Q: The target is an SsgA family sporulation/cell division regulator from Actinomycetes.

Target sequence: MSWDVLLLRLPDDITSVQEIPADHAPAPLGPRHDVLAAVARAVPGADLSDPGWGTLSGPTWSIELNIGSKDPVDSIMLHIRGSGDDVLTPVFRLAGSLRCGALDCTDGELLAPGRPSGWHAFQQFRDQVVGPSR

Starting minibinder: MYSEDDIDKALEIIDEMYEIKESNPDPSEADRQVFDMLEEHPHNMVILVLRIMAEFNKARRRQ

The predicted pose of the binder on its target:
């Protein structure tokens, strides 16, 4: 079970998916070559040998970057596994490099530096679902 | 703001997401196919799907 974070172009000043107008159609992140270059700059340790499916590993976590094959790239889904808050550093680097929002798909909240994230709550829920508590 | 037809379409997309996950035992392949399917829909419909799922997830945590 992964913690899913969607990178997409969003209006400034929203904090929740519930604040996005019903008729809002986010602009693409950009042309595919620009998006891939921005990803490589934000996370130079990522393996982009398959440019549609990047991987990045940390000491206690992993990220799969589901970029897909579209041109332009509309959005990127991050599939995050493991533990530890240092996974948020590459997430925010990606969002900054792509000039986009990072949406926590579990609770519908936008991630922001200095705001508590749903990452810890997700880890607790996943651990209850996957196996016996100990 | 969302019509009943919009809600019905979003629920069909959510059902398809679960069907893809059930038919693909490899989590990464399931995730690829789910995202490919979501990208066939307008972004405002994908956002509605995420709104519904976020409310569903909040309700499940309270149980």
């Amino acid at each position: 079970m992964s913690w899913d974070v969607l990178l997409l172009r969003l209006p400034d000043d929203i904090t929740s998916v519930q604040e996005i107008p019903a008729d809002h159609a986010p602009a693409p992140l950009g042309p595919r070559h620009d998006v891939l270059a921005a990803v490589a700059r934000a996370v130079p340790g990522a393996d982009l040998s398959d440019p549609g499916w990047g991987t990045l590993s940390g000491p206690t976590w992993s990220i799969e970057l589901n970029i897909g094959s579209k041109d332009p790239v509309d959005s990127i889904m991050l599939h995050i596994r493991g533990s530890g808050d240092d996974v948020l550093t590459p997430v925010f680097r990606l969002a900054g490099s792509l000039r986009c929002g990072a949406l926590d798909c579990t609770d519908g909240e936008l991630l922001a530096p200095g705001r508590p994230s749903g990452w810890h709550a997700f880890q607790q829920f996943r651990d209850q679902v996957v196996g016996p508590s100990r | 703001m969302y019509s009943e037809d919009d809600i019905d379409k979003a629920l069909e997309i959510i059902d398809e997401m679960y069907e893809i996950k059930e038919s693909n035992p490899d989590p990464s392949e399931a995730d690829r196919q789910v995202f490919d399917m979501l990208e066939e829909h307008p972004h405002n419909m994908v956002i509605l799907v995420l709104r519904i799922m976020a409310e569903f997830n909040k309700a499940r945590r309270r149980q």

A: Every structure and binding effect discussed here is computed; nothing is measured.

Q: The first design makes P27→R, S28→M, H43→I and I47→K in the binder. P27 grazes the target's R81, while S28 rests on target W53 and hydrogen-bonds to E64. H43 meets target D74 and bonds to the backbone of P26, and I47 lies against target I20 and P26. Does this variant enhance binding?

A: No, predicted binding falls sharply, so the starting design remains the incumbent. No reliable bound arrangement emerges. Losing hydrogen bonds and putting a charge on a nonpolar patch could both hurt, but their effects cannot be separated.

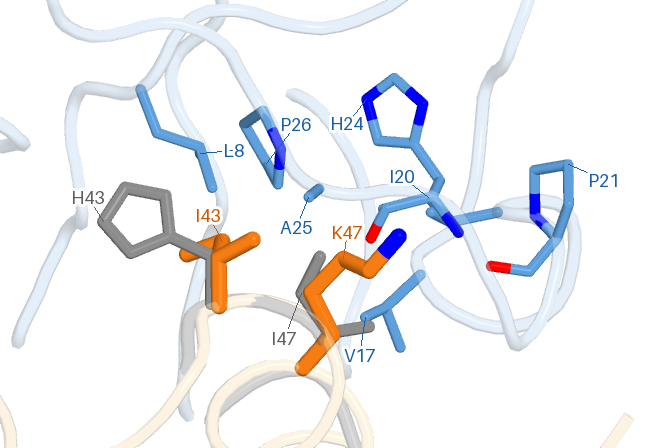
H43→I and I47→K laid onto the earlier design's pose, with old side chains gray, new ones orange and target residues, including I20 and P26, blue. Each close-up shows one of several predicted models, with close polar atoms joined by dashes; the description keeps to bonds found in a majority of the models.

Q: Binder Y2 touches target A22, R32 forms a salt bridge with target D50 and leans on W53, and F35 sits among target N66, I76 and M77. Is binding impaired by Y2→A, R32→K and F35→Y?

A: Yes, it is predicted to be severely impaired, and the incumbent stays. The binder cannot be placed with confidence, so contacts offer no explanation. Even conservative substitutions may matter: lysine has less reach than arginine, and tyrosine adds a hydroxyl that needs room and a partner.

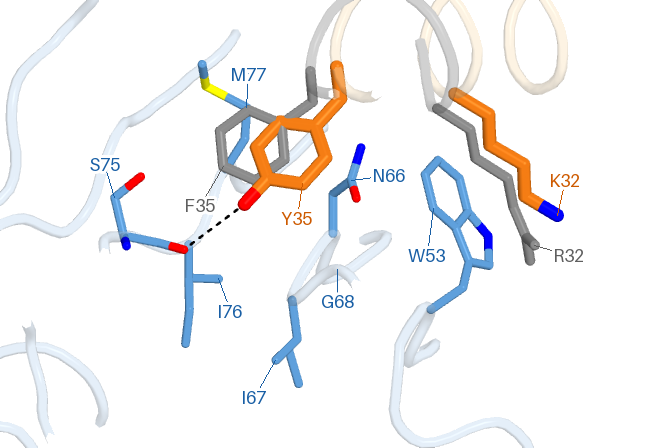
F35→Y and R32→K near target W53, N66, I76 and M77.

Q: Next come M1→S, I47→F, L50→Q and K58→R. Binder M1 contacts target A22, I47 covers target I20 and P26, L50 meets target C105, and K58 skims target D107 and E109. Which way does affinity shift?

A: Downward; predicted affinity drops, and none of these is kept. F47 contacts target L8, I20 and L103, Q50 stays on C105, S1 only brushes A22, and R58 bonds to the D107 backbone. Binder R51 loses backbone hydrogen bonds with target V17 and Q18, perhaps because the bulky ring nudges its helix.

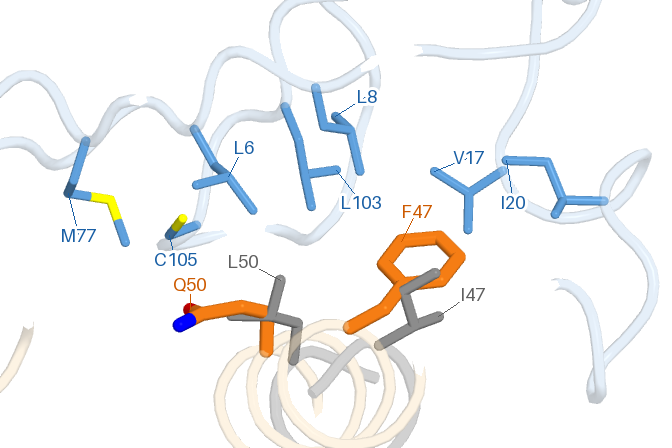
I47→F and L50→Q near target L8, I20, L103 and C105.

Q: P27, in the binder's second helix, hardly reaches target R81. Tell me plainly whether P27→E helps or harms binding.

A: It helps, by prediction, and this design becomes the incumbent. E27 forms a salt bridge with target R81 and a hydrogen bond to the backbone of target M1. The gain probably comes from a carboxylate using polar partners that proline cannot.

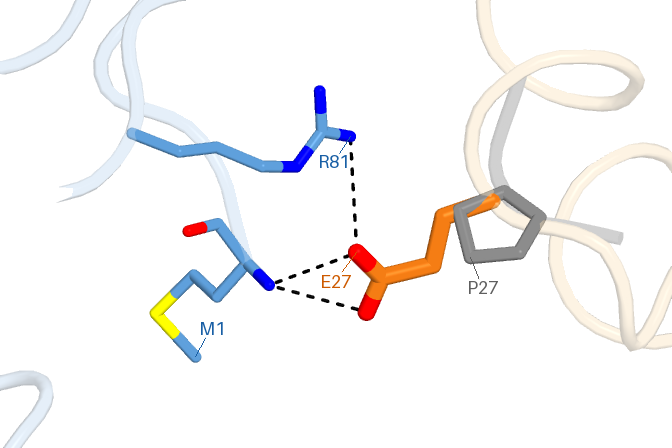
P27→E beside target M1 and R81.

Q: With E27 in place, consider D31→E, F35→Q, M53→L and R61→K. Binder D31 pairs with target R81, touches H79 and has a backbone hydrogen bond with N66, but lies near acidic D4 and E64. F35 contacts target L6, N66, I76 and M77, while M53 and R61 graze target T106 and D107, respectively. What is the expected affinity change?

A: A large predicted decrease, leaving the incumbent in place. There is no dependable pose to inspect. Replacing an aromatic ring with an amide on a largely nonpolar patch is a plausible cause, though it is not isolated.

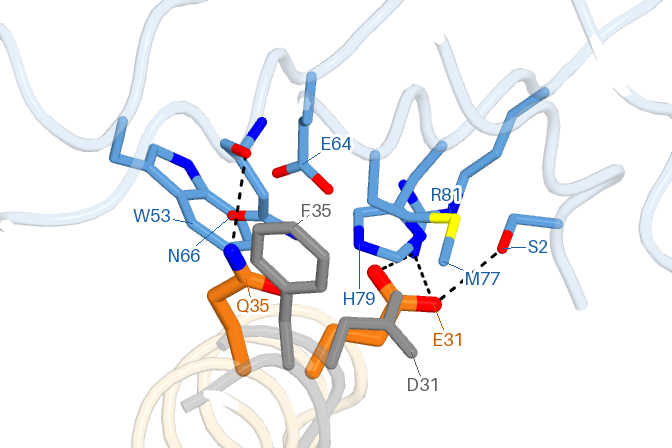
D31→E and F35→Q near target E64, N66, M77, H79 and R81.

Q: Does D31→L alone, giving up that salt bridge to target R81, reduce how well the binder holds on?

A: Yes, the modelled hold is reduced, so the incumbent keeps D31. L31 retains only the contact with target H79. Farther away, binder R51 and E55 lose hydrogen bonds to target Q18, and binder N57 leaves target T106. Relief from nearby negative charges apparently does not repay these losses here.

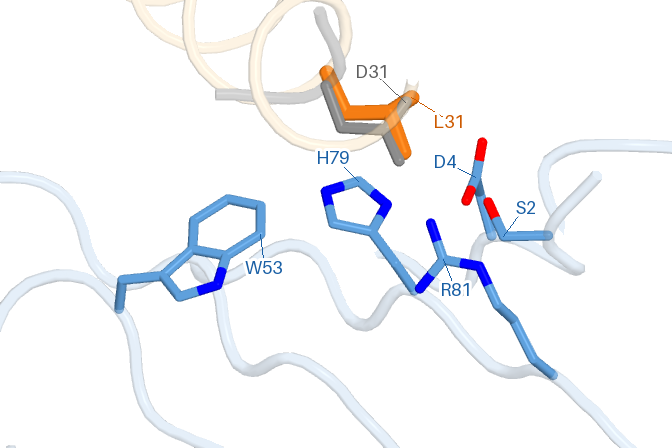
D31→L near target D4, W53, H79 and R81.

Q: Binder S28 and R32 both lean on target W53, bonding to E64 and D50, respectively. Binder E55 hydrogen-bonds to target Q18, and K58 skims target D107 and E109. Does a design with S28→G, R32→S, E55→D and K58→E enhance binding?

A: No, computed binding is far weaker, and the incumbent stands. No trustworthy pose results. The smaller residues may strip away packing around target W53, and glycine may loosen the helix, but both ideas are inferences.

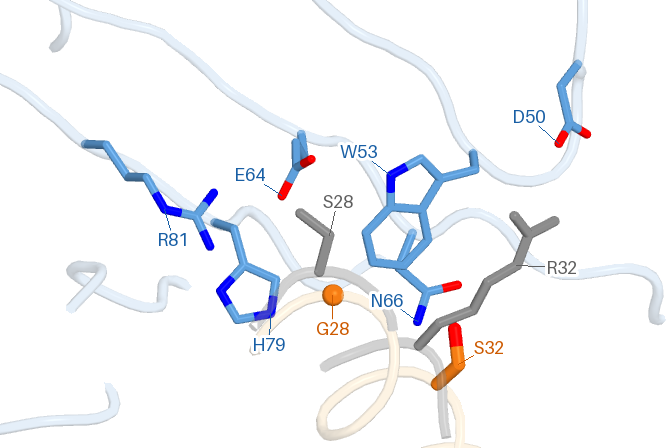
R32→S and S28→G near target D50, W53 and E64.

Q: Binder F35 occupies the patch around target L6, I76 and M77, L50 touches target C105, and R61 just reaches target D107. Is binding impaired by F35→L, L50→F and R61→F?

A: No, it is predicted to be preserved, though the incumbent is not displaced. The binder shifts, and L35 keeps only target N66 and M77, while F50 reaches target L103 as well as C105 and F61 finds target F125. Binder E39 gains a salt bridge to target K70 but nears acidic D74, and binder E27 and S28 lose hydrogen bonds. Gains and losses seem to cancel.

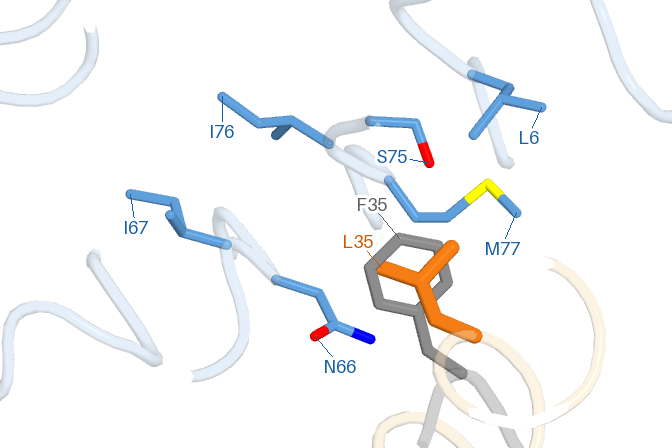
F35→L near target L6, N66, I76 and M77.

Q: Binder R32 engages target D50 and W53, F35 fills its usual patch, and H43 bonds to the backbone of target P26. Predict the direction in which R32→Q, F35→M and H43→V shift affinity.

A: Steeply downward in the prediction, so the design is dropped. Q32 still touches target W53 but loses the salt bridge, and M35 no longer reaches target L6 or I76. V43 stays against target P26 and D74 without the hydrogen bond. Binder S28 also leaves target W53, suggesting a generally weaker grip by the second helix.

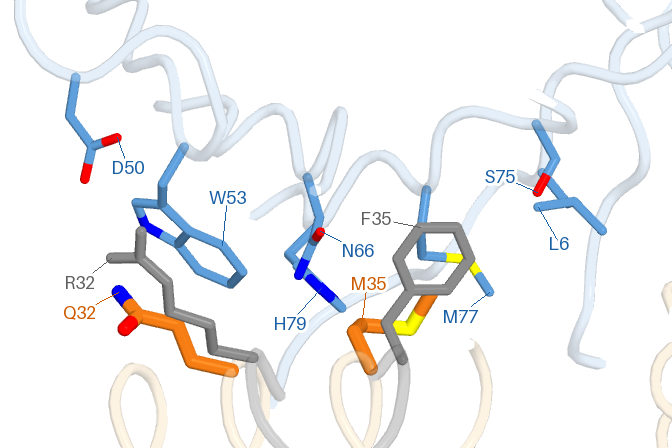
F35→M and R32→Q near target L6, D50, W53 and M77.

Q: Binder E39 lies against target K70 and shares a backbone hydrogen bond with it. Does E39→Q help or harm?

A: Neither, really; predicted binding is about the same, and the incumbent stays. Q39 still rests on K70, without that bond, and binder F35 picks up target S75. The negative charge seems to contribute little here.

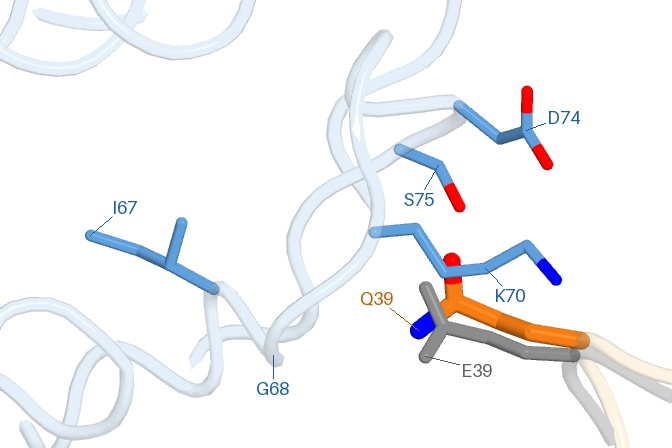
E39→Q near target K70, D74 and S75.

Q: Binder Y2 touches target A22, I47 covers target I20 and P26, and E55 bonds to target Q18. What is the expected affinity change for Y2→G, I47→Q and E55→D?

A: None to speak of is predicted, and they are not carried forward. G2 has no lasting contact, Q47 only skims its patch, and D55 keeps the bond to target Q18, while binder R51 loses a bond to it. The contacts do not explain why these losses cost so little.

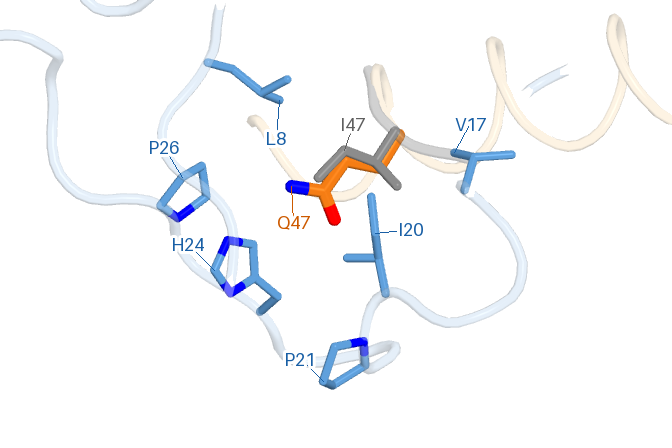
I47→Q near target V17, I20, P21, H24 and P26.

Q: Another design combines D31→L, E39→Q and H43→G. Binder D31 pairs with target R81 near acidic D4 and E64, E39 rests on target K70, and H43 contacts target P26 and D74. Does this reduce the binder's hold?

A: No, the predicted hold becomes firmer, and this is the new incumbent. L31 touches target H79 and this time keeps the backbone bond with N66. Q39 bonds with target K70 and S75, G43 only grazes target P26, and binder F35 gains target S75. Alone, D31→L is unfavorable and E39→Q neutral, so the gain points to H43→G or to the combination. Removing histidine might let the other residues settle better.

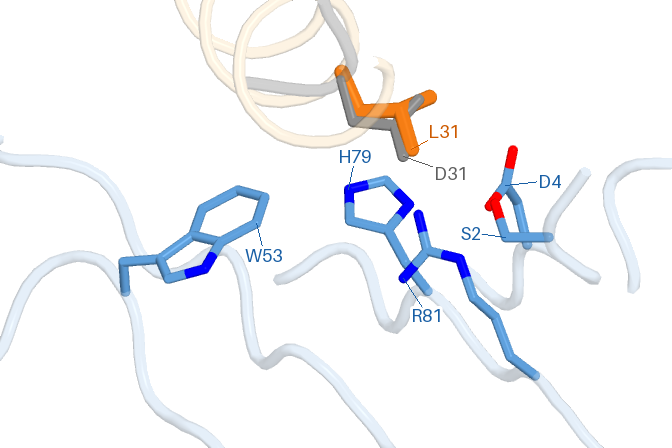
D31→L with target S2, D4, W53, H79 and R81.

Q: On that incumbent come M1→G, N44→R, L50→M and R51→K. Binder M1 brushes target A22, N44 touches target A25, L50 meets target C105, and R51 bonds to target V17 and Q18. Does this variant enhance binding?

A: Yes, it enhances computed binding and takes over as incumbent. R44 bonds to the backbone of target A22, which G1 still only brushes. M50 spreads across target L6, L103 and C105, and K51 lies along target V17, Q18 and I20, with backbone hydrogen bonds. Flexible methionine may fill the nonpolar surface better, but the credit belongs to the group.

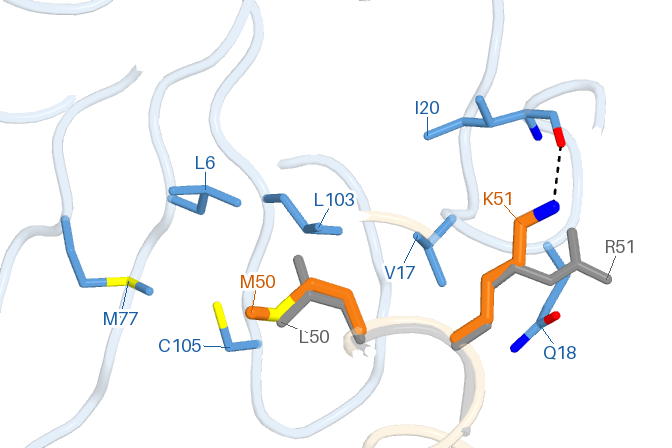
R51→K and L50→M near target L6, V17, Q18, I20, L103 and C105.

Q: Binder Y2 and R44 now both engage target A22, and I47 contacts target L8, I20 and P26. Is binding impaired by Y2→F, R44→N and I47→V?

A: Yes, predicted binding is impaired, and the incumbent holds. F2 still touches target A22, but N44 trades the backbone bond for contact with target A25, and V47 loses target L8. Shorter reach at either site could be responsible.

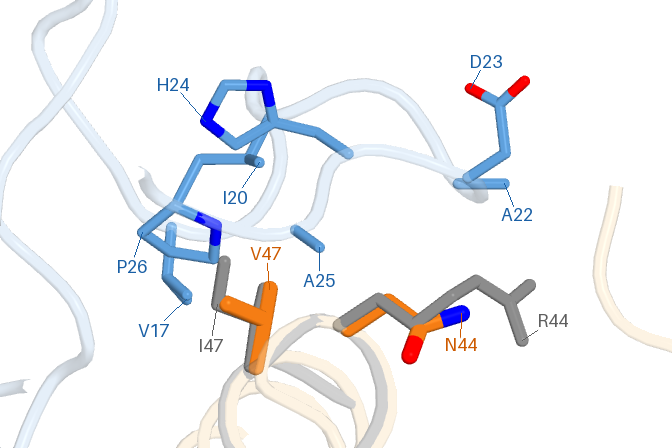
I47→V and R44→N near target I20, A22, A25 and P26.

Q: Take I47→V by itself, at that same patch of target L8, I20 and P26. Which way does affinity move?

A: Neither way; predicted affinity is about unchanged, and the incumbent keeps I47. Valine again holds I20 and P26 while losing L8. That contact looks dispensable, so the preceding drop more likely involves R44→N, Y2→F or the combination.

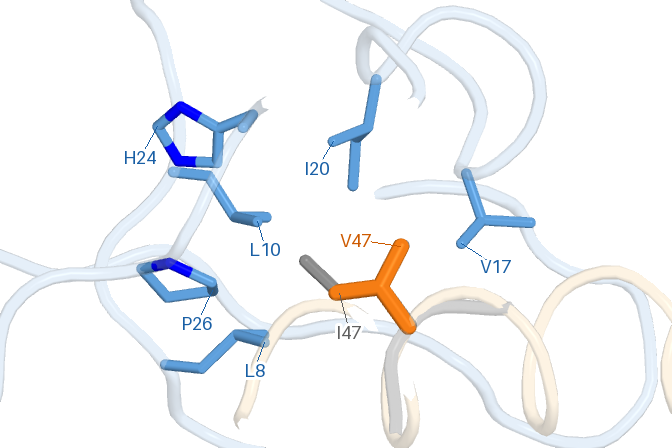
I47→V near target L8, I20 and P26.

Q: Binder E27 engages target M1 and R81, R32 engages target D50 and W53, R44 bonds to target A22, and K58 grazes target D107. Do E27→G, R32→L, R44→Q and K58→N help or harm?

A: They harm predicted binding greatly and are discarded. The binder shifts: G27 has no stable partner, L32 moves to target H79 and R81, and binder S28 leaves target W53 and E64. Q44 keeps the A22 bond, and N58 skims target E109. Losing the salt bridges probably unseats the second helix, despite new bonds from binder D36 to target N66 and H79.

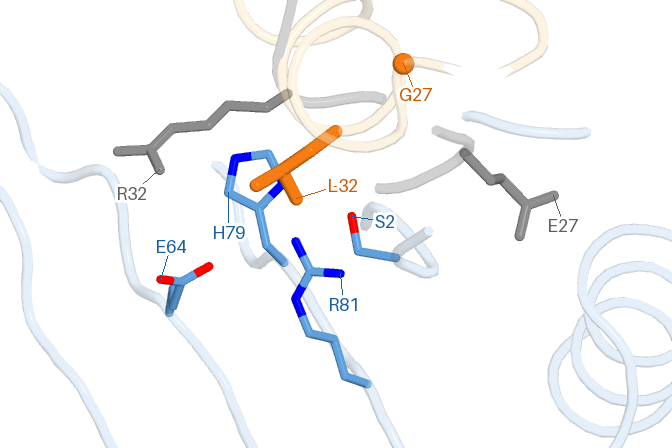
R32→L and E27→G near target E64, H79 and R81, with the old binder laid onto the new pose.

Q: What affinity change is expected from E27→G, Q39→E and R44→Q? Binder E27 and R44 start with those same partners, and Q39 rests on target K70.

A: A large predicted decrease, so the incumbent remains. G27 again loses its partners, Q44 touches target A25 instead of bonding to A22, and binder F35 leaves target L6. E39 keeps the K70 contacts. Given the benefit of P27→E alone, removing E27 is the leading suspect, though it is not isolated here.

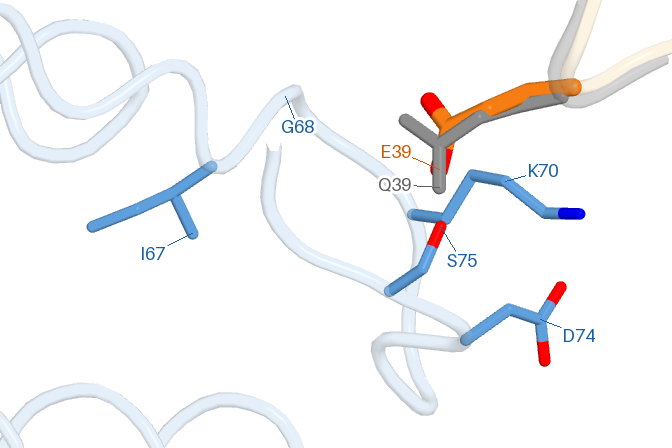
Q39→E near target K70, D74 and S75.

Q: Binder E55 hydrogen-bonds to target Q18. Does E55→A loosen the binder's hold?

A: No, the modelled hold is essentially unaffected, and the incumbent keeps E55. A55 scarcely reaches Q18, while binder K58 gains a salt bridge with target E109. Either the hydrogen bond is worth little or the new pairing offsets its loss.

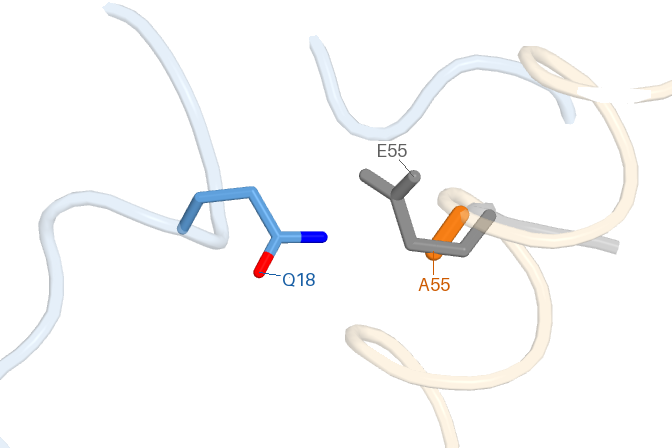
E55→A beside target Q18.

Q: Which design is best overall?

A: The incumbent carrying M1→G, P27→E, D31→L, E39→Q, H43→G, N44→R, L50→M and R51→K. It is predicted to bind far better than the starting design, with a confidently modelled interface.

Its sequence: GYSEDDIDKALEIIDEMYEIKESNPDESEALRQVFDMLQEHPGRMVILVMKIMAEFNKARRRQ

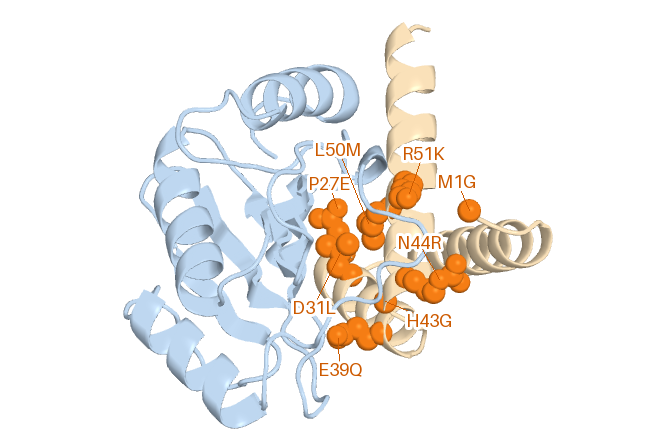
The whole final complex, with the target pale blue, the binder pale orange and side chains that differ from the start as orange spheres.

Q: What does this target want from a binder?

A: On the binder's second helix, the predictions favor glutamate at 27 to pair with target R81, the only gain traced to a single substitution. They also favor keeping S28 and R32 against target W53, bonded to E64 and D50, and a large nonpolar residue such as F35 over target L6, I76 and M77, though that evidence comes from grouped substitutions. Binder L31 is favored alongside Q39 and G43, but not alone.

On the third helix, the favored combination has R44 reaching the backbone of target A22, M50 covering target L6, L103 and C105, and K51 lying along target V17, Q18 and I20. Binder N57 adds a bond to the backbone of target T106. Binder position 47 tolerates valine, and 55 tolerates alanine.

The predictions argue against removing E27, replacing S28 or R32, or adding polarity at 35: every design doing so fares far worse, although each carries other substitutions too.